# Fitting a nanobody to a strand of arginine decarboxylase

How does a binder grip a surface where greasy side chains sit among charged ones? This site on pyruvoyl-dependent arginine decarboxylase from Methanobacteriales mixes isoleucine, leucine and valine with glutamates, along a beta strand and the neighboring helix and loops. Covering hydrocarbon is generally favorable, but taking water away from a charge has a cost unless a polar partner replaces it.

Every structure and outcome here is computed, and none comes from a binding measurement.

Target sequence: MKVAITSGSSEGPTRLNAFDNALLEAGIGDVNLIKVSSILPHGTKIVELPPLEPGSMVNCVLSYKISDTPGDLISAAIAAATSDEFGCVVENSAVNRKPEDVREKAISMVRYMMSVRGLEINELIVEETNHVVEECGAAVSALIYLD

Starting nanobody: EVQLLESGGGLVQPGGSLRLSCAASGFTFSKYAMSWVRQAPGKGPEWVSGISGRGGDTYYADSVQGRFTISRDNSKNTLYLQMNSLRAEDTAVYYCARNPSNSLLIYGRGSSFVSRGQGTLVTVSS

The two are predicted to dock like this:
Amino acid sequence: MKVAITSGSSEGPTRLNAFDNALLEAGIGDVNLIKVSSILPHGTKIVELPPLEPGSMVNCVLSYKISDTPGDLISAAIAAATSDEFGCVVENSAVNRKPEDVREKAISMVRYMMSVRGLEINELIVEETNHVVEECGAAVSALIYLD
Amino acid sequence: EVQLLESGGGLVQPGGSLRLSCAASGFTFSKYAMSWVRQAPGKGPEWVSGISGRGGDTYYADSVQGRFTISRDNSKNTLYLQMNSLRAEDTAVYYCARNPSNSLLIYGRGSSFVSRGQGTLVTVSS
């Protein structure tokens, strides 16, 4: 399995438009996202996000936050952990929390999931994006399954 | 073509300091998290430190925490590693590595990086 991790943030005239614009910045705005849970298959490799064909059906783990309150600090994080067997991925998002706390919580969550499964972590990878809302804003981070 | 060129290695006495640089080209530097990885003679690669694309978030291996500082200058497409209080066990070839995205590697036993440079040798010896 190949996966890519990406993020984006943006403003828009509505909550949906802000979200769509954030997905476009992340390079995943022209596909249909199918949310899946939290497991990475054996031998998963993290690769650079390729161009995606418009209208394709794409499995993902999605972290996002939308706010139309000016001044809100929004944050979205993805944390993924690999092992010699299989791995885990989690999302965490918040409003008006320190972005480093949002990121660290995602890391803590994925560590716990690996521990419960008795999996030794080979690599732990985190991506977080944040945005201060001007009028109506969105932040997204995603793990994209490519195979 | 992605190019990463490390410099600043050399021979230094224990307790000394050294600053490594990595010149990056062929990609939008600020979009990618960067790492330093080292390989001591006869040993496997060891992740040392990582920094986010914007430079605001940094992580360090326990073995270097408090002694090494990673930084970047996105206007110069350059990654840095300030190494202080050097010890004999810090002797290694140090590699600059590009992560596949803005994702930080905060723990790693191997090398899953898209690209790395040729390395620069740091020798800590009396």
């Amino acid at each position: 399995m190949k996966v890519a991790i990406t993020s984006g943030s943006s403003e828009g005239p509505t909550r949906l438009n802000a979200f769509d614009n954030a997905l476009l910045e992340a390079g995943i705005g022209d596909v249909n996202l199918i949310k899946v849970s939290s497991i990475l298959p054996h031998g998963t490799k993290i690769v650079e996000l390729p161009p995606l064909e418009p209208g394709s059906m794409v499995n993902c783990v999605l972290s996002y936050k939308i706010s139309d309150t000016p001044g809100d600090l929004i944050s979205a994080a993805i944390a993924a952990a690999t092992s010699d067997e299989f791995g885990c991925v989690v999302e965490n998002s918040a409003v008006n929390r320190k972005p480093e706390d949002v990121r660290e919580k995602a890391i803590s969550m994925v560590r716990y999931m690996m521990s419960v499964r008795g999996l030794e972590i080979n690599e732990l990878i985190v991506e977080e994006t944040n945005h201060v809302v001007e009028e109506c804003g969105a932040a997204v981070s995603a793990l994209i399954y490519l195979d | 073509e992605v190019q990463l060129l490390e410099s600043g290695g050399g021979l230094v006495q224990p307790g000394g300091s050294l600053r490594l640089s990595c010149a990056a080209s062929g990609f939008t530097f600020s979009k990618y998290a960067m790492s330093w990885v080292r390989q001591a003679p006869g040993k496997g690669p060891e992740w040392v430190s990582g920094i986010s694309g914007r430079g605001g978030d940094t992580y360090y291996a326990d073995s270097v925490q408090g002694r090494f500082t990673i930084s970047r200058d996105n206007s110069k497409n350059t990654l840095y590693l300030q190494m202080n209080s050097l010890r004999a066990e810090d002797t290694a070839v140090y590699y600059c590595a590009r992560n596949p995205s803005n994702s930080l590697l905060i723990y790693g036993r191997g090398s899953s990086f898209v690209s790395r440079g040729q390395g620069t040798l740091v020798t800590v010896s009396s």

Numbering is sequential along each chain and follows no antibody scheme. In the starting design, our first lead, the binder's CDR3 loop pairs backbone to backbone with target Asn122, Leu124 and Val126. CDR2 meets the target helix at Arg103 and Glu104, while CDR1 reaches target Glu48.

## CDR3 along the target strand

What is Gly108Ser likely to do to binding? Likely nothing, so the current lead stays. Both residues only graze target Asn122 and Glu123. Nearby, binder Arg109 gains a salt bridge to target Glu120, while binder Ser112 loses a backbone hydrogen bond to Glu123.

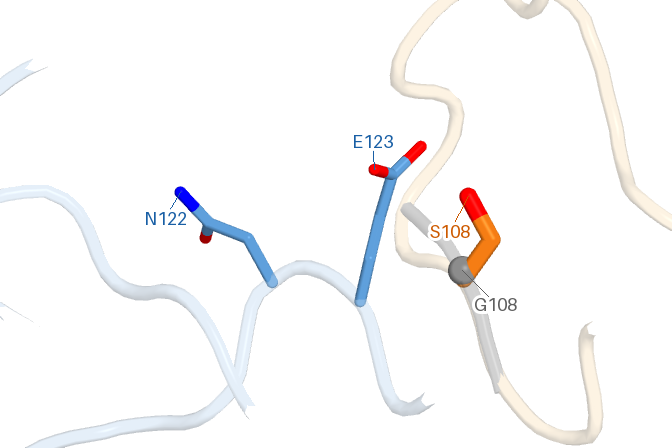
Gly108Ser beside target Asn122 and Glu123, with the old residue in gray, the new in orange and the target in blue. These views use one predicted model apiece and draw its polar contacts as dashes; some don't hold up in repeat predictions, and the text doesn't count them.

Does Ser101Thr + Ser103Gly improve on the current lead? No, predicted binding is on a par. Threonine gives up serine's hydrogen bonds to target Glu127 and the Ile5 backbone, and glycine keeps only a backbone bond to Glu127. New polar contacts from binder Arg109 may compensate.

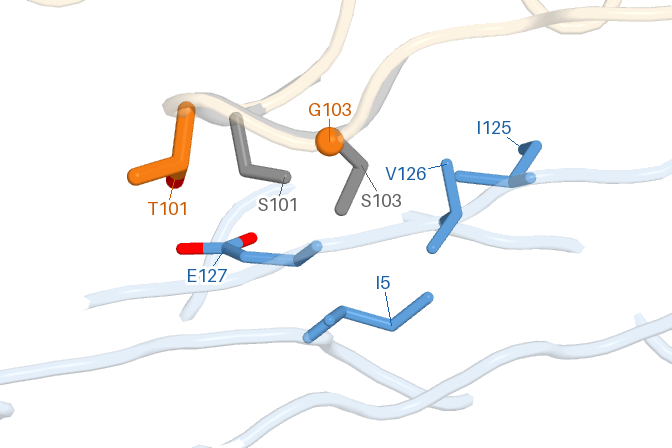
Ser101Thr + Ser103Gly near target Ile5, Ile125 and Glu127.

Up, down or flat: binding after Asp57Lys + Ser103Leu? Down, by prediction. In CDR2, lysine trades a salt bridge with target Arg103 for one with Glu128, leaving two positive charges close together. Leucine rests against target Ile5 and Glu127, but the hydrogen bonds from binder positions 101 and 103 disappear. Either substitution could be responsible.

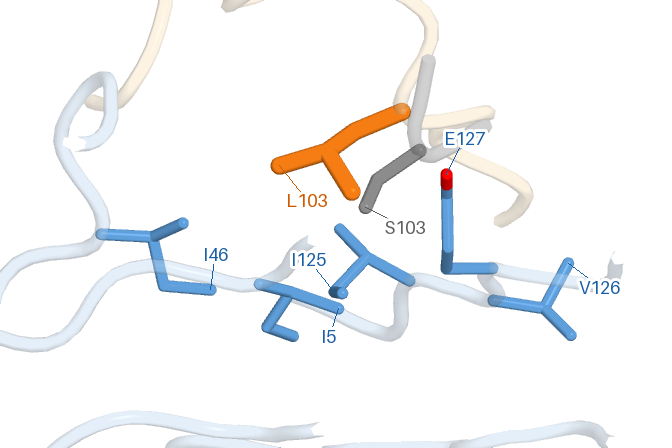
Ser103Leu among target Ile5, Ile46, Ile125 and Glu127.

Is the interaction likely to be reinforced by Leu105Tyr + Ile106Val? Yes, likely reinforced, and this candidate becomes the current lead. Tyrosine keeps leucine's contact with target Glu123 and extends to Ile125. Valine retains the backbone pairing with target Leu124 and the packing against Ile107 and Leu124, then adds Val126. Broader hydrophobic contact plausibly helps, though neither substitution is tested alone.

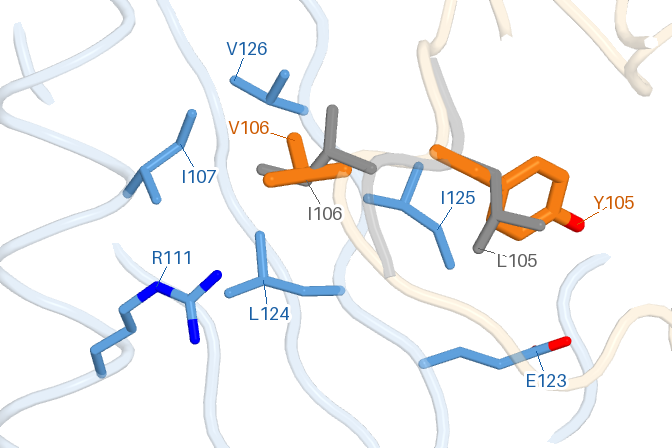
Leu105Tyr + Ile106Val with target Ile107 and the strand from Glu123 to Val126.

Does binding drop with Ser103Ala + Ser112Asn? No, it is predicted to climb, and both substitutions carry forward. Alanine loses a side-chain hydrogen bond to target Glu127 but keeps the backbone one and nestles against Ile5 and Ile125, which may suit a methyl better than a hydroxyl. Asparagine lets go of target Glu123, and binder Ser111 bonds to it instead. The credit belongs to the pair.

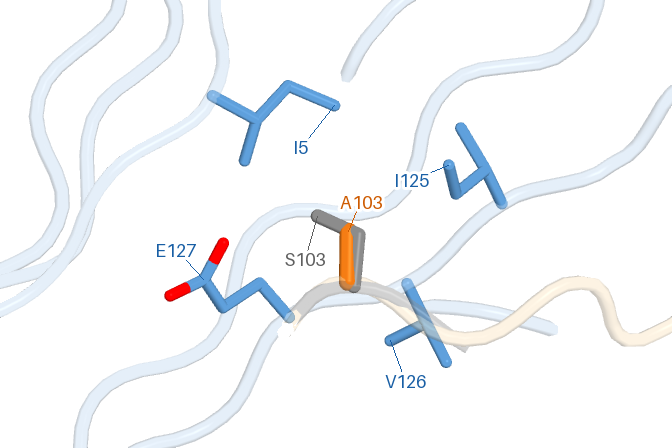
Ser103Ala beside target Ile5, Ile125 and Glu127.

## The target helix and the patch around Ile5

Is Asp57Tyr + Ser101Arg worth making? Probably not, since binding is predicted to fall sharply. Tyrosine lies against target Glu100 and Arg103 but cannot replace aspartate's salt bridge. The long arginine bonds to target Thr6, abandoning serine's links to Ile5 and Glu127.

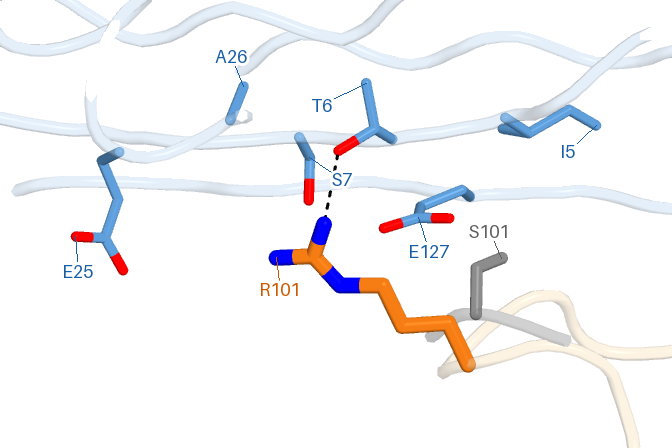
Ser101Arg near target Ile5, Thr6, Glu25 and Glu127.

What is Ser101Ala alone likely to do to binding? Likely diminish it. Removing the hydroxyl removes its hydrogen bonds to target Ile5 and Glu127, and the remaining methyl makes little contact. Binder Ala103 also loses its backbone bond to Glu127, suggesting that the disturbance spreads along the loop.

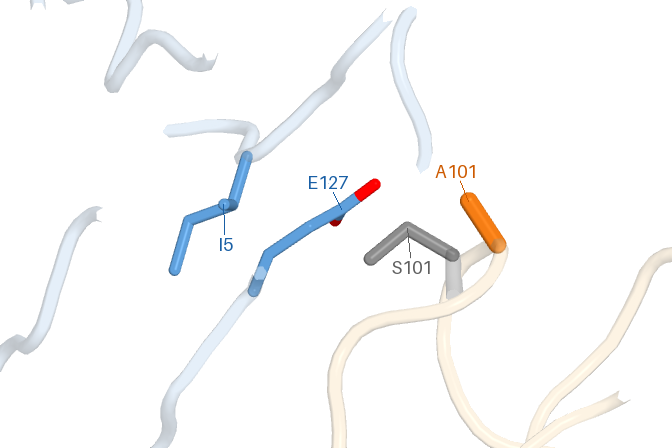
Ser101Ala beside target Ile5 and Glu127.

## The strand pairing and its flanks

Does Gly108Ser improve binding in the current lead? Yes, predicted binding improves, and the serine is kept. It still only brushes target Asn122 and Glu123, while binder Pro100 gains contact with target Ile46. The local contacts do not explain the gain, but its earlier neutral result suggests that the surrounding sequence matters.

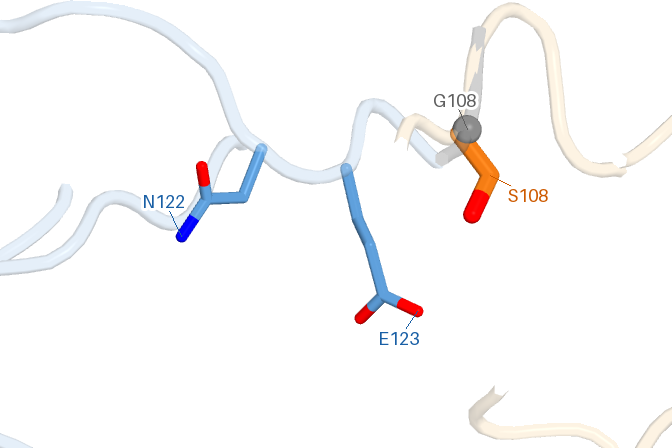
Gly108Ser next to target Asn122 and Glu123.

Does Tyr105Ile + Val106Tyr send binding up, down or nowhere? Far down, in the prediction. Isoleucine loses the ring's packing against target Glu123 and Ile125. The new tyrosine keeps valine's partners, but binder Tyr59 loses hold of target Glu104 and Ile107. Extra bulk at binder position 106 may push that part of CDR2 off the helix.

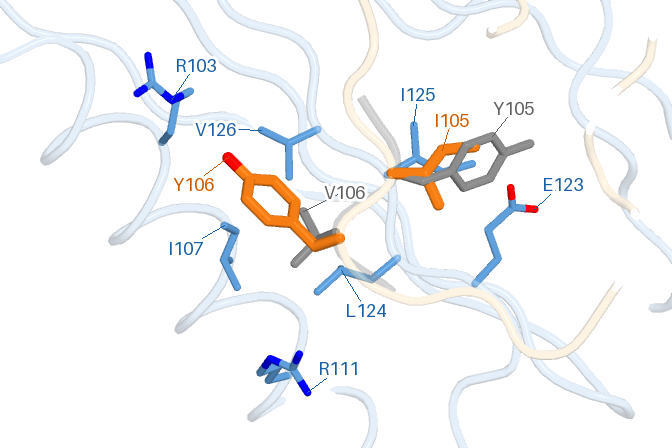
Tyr105Ile + Val106Tyr with target Arg103, Ile107 and the strand from Glu123 to Val126.

Would Asn99Ser reinforce the interaction? No, it is expected to leave it as is, and the current lead stands. Neither side chain makes lasting contact with the target from this CDR3 position.

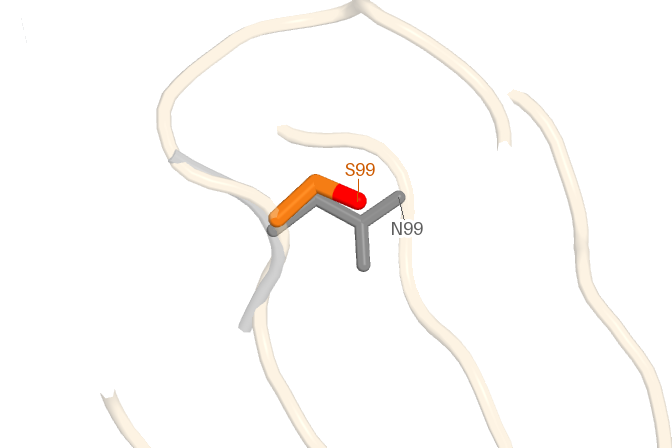
Asn99Ser, with no target residue close enough to draw.

Does binding drop with Arg109Lys? No, it holds steady in the prediction, and arginine stays. Lysine preserves the salt bridge to target Glu120 and the backbone pairing with Asn122, so either positive side chain seems to serve.

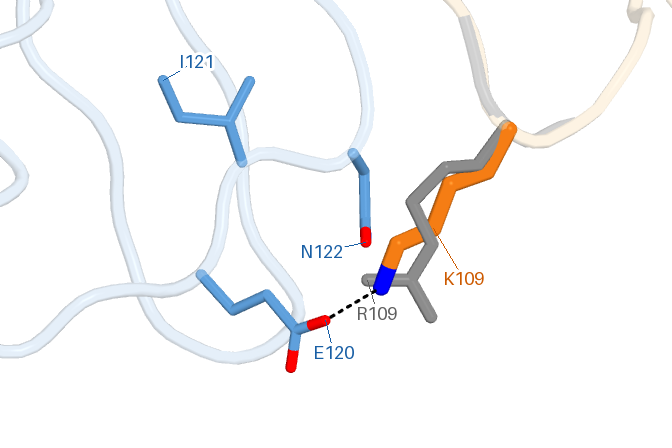
Arg109Lys beside target Glu120, Ile121 and Asn122.

## From target Glu48 across to the strand and helix

Is Tyr32Arg + Ser101Thr worthwhile? Probably not, as a large fall in binding is predicted. In CDR1, arginine replaces tyrosine's hydrogen bond and packing at target Glu48 with a salt bridge, but binder Arg98 loses its own bridge there. Threonine touches target Ile46 and forfeits serine's hydrogen bonds, while binder Pro100 comes away from Ile46 and Val47. The new contacts may simply displace established ones.

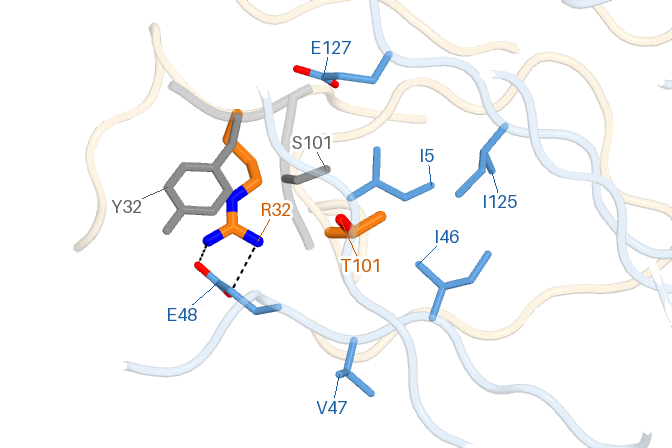
Tyr32Arg + Ser101Thr around target Ile5, Ile46, Glu48 and Glu127.

What should we expect from Ala103Val + Val106Trp? Much weaker predicted binding. This candidate has no reliably modelled placement on the target, so its contacts cannot be read. Both substitutions enlarge residues that sat against the target strand, which makes crowding a reasonable guess.

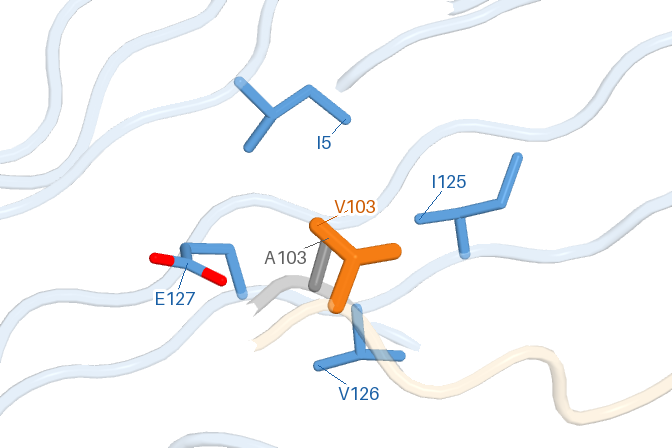
Ala103Val with target Ile5, Ile125, Val126 and Glu127.

Does Ser101Arg + Asn112Lys bind better than the current lead? No, predicted binding declines steeply. Arginine skims several target residues without replacing serine's hydrogen bonds, and binder Ala103 loses its Ile5 packing and backbone bond to Glu127. Lysine also gives up the hydrogen bond that asparagine makes to target Glu123 in this lead.

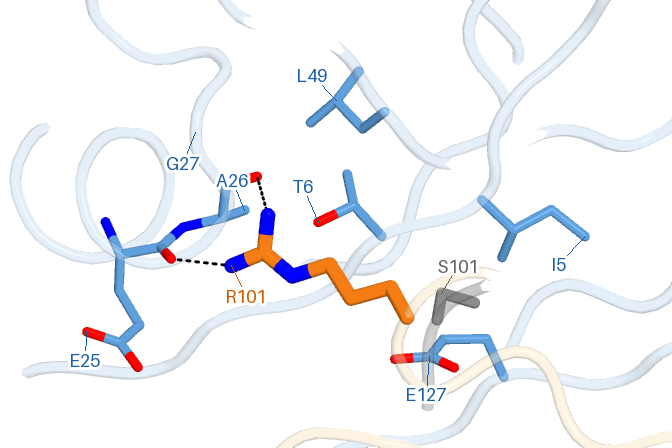
Ser101Arg among target Ile5, Thr6, Glu25, Ala26 and Leu49.

Up, down or flat: Asp57Tyr + Ser101Arg, now that the binder carries Ser108? Down, by prediction. Tyrosine bonds to the backbone of target Glu100, and arginine's backbone bonds to target Glu48. Those gains apparently cannot offset losing the salt bridge to target Arg103, serine's hydrogen bonds, and binder Ala103's packing against Ile5 and Ile125.

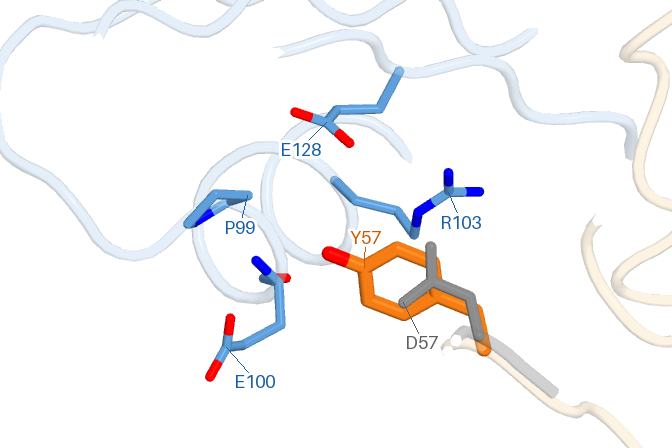
Asp57Tyr beside target Glu100, Arg103 and Glu128.

Is Ser101Gly likely to reinforce the interaction? Yes, it is predicted to, and this candidate becomes the current lead. The contacts offer little explanation: serine's hydrogen bonds vanish and binder Ala103 loses contact with target Ile125. Binder Arg109 gains a salt bridge to target Asp84, but that also appears in poorer candidates. Since alanine at position 101 fares worse than serine, glycine may help by permitting a backbone shape that other residues resist.

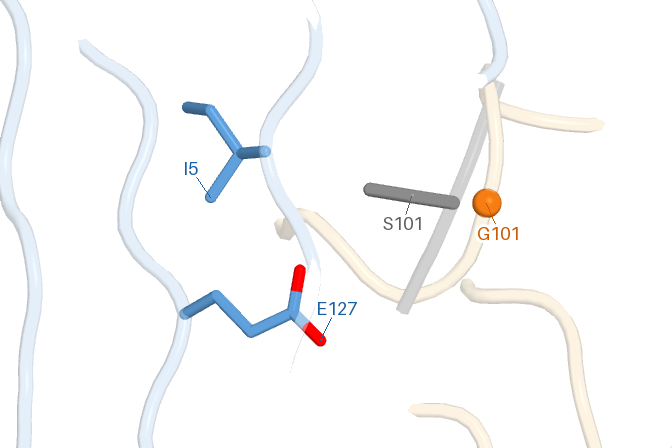
Ser101Gly near target Ile5 and Glu127.

Does binding drop with Leu104Ile? No, it is predicted to hold steady, and leucine stays. Both residues pair with target Val126 through the backbone, which may explain the tolerance. Binder Ala103 regains contact with target Ile125 to no evident benefit.

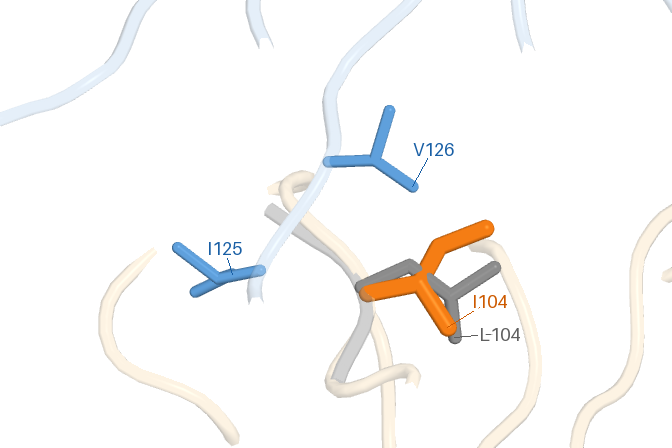
Leu104Ile alongside target Ile125 and Val126.

## The whole interface

The best design of the series carries Ser101Gly + Ser103Ala + Leu105Tyr + Ile106Val + Gly108Ser + Ser112Asn. Its predicted binding is far better than the starting nanobody's, and its interface is modelled with confidence.

Final sequence: EVQLLESGGGLVQPGGSLRLSCAASGFTFSKYAMSWVRQAPGKGPEWVSGISGRGGDTYYADSVQGRFTISRDNSKNTLYLQMNSLRAEDTAVYYCARNPGNALYVYSRGSNFVSRGQGTLVTVSS

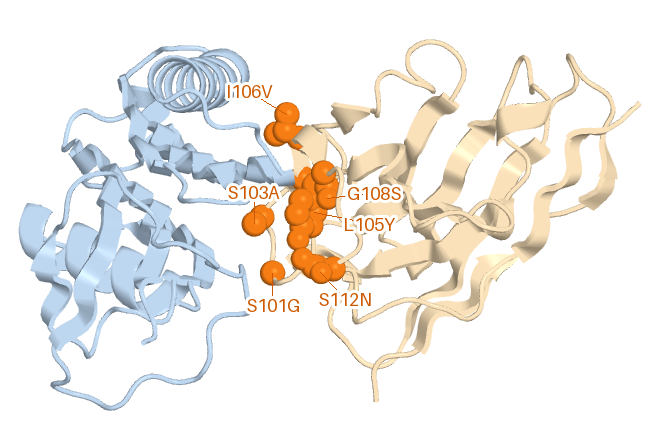
The final complex, with the target in pale blue, the binder in pale orange and side chains that differ from the start as orange spheres.

The predictions favor a CDR3 that pairs its backbone with the target strand through binder positions 104, 106, 107 and 109. Along that stretch they favor a small alanine at 103 against target Ile5, a tyrosine at 105 across Glu123 and Ile125, and a compact valine at 106 among target Ile107, Leu124 and Val126. All three preferences come from paired substitutions. Single substitutions support glycine at binder position 101 and, depending on the surrounding sequence, serine at 108.

Around this core, the favored design matches charges: binder Asp57 with target Arg103, binder Arg98 with target Glu48, and a positive residue at binder position 109 with target Glu120. Binder Tyr32 and Tyr59 add both packing and hydrogen bonds, and Pro100 covers the target loop from Ile46 to Glu48.

The predictions argue against alanine at binder position 101, and against combinations that put arginine there, add bulk at 103 or 106, or replace Asp57 or Tyr32. They favor compact side chains where the loop lies close to the target, with the surrounding charge pairs kept intact.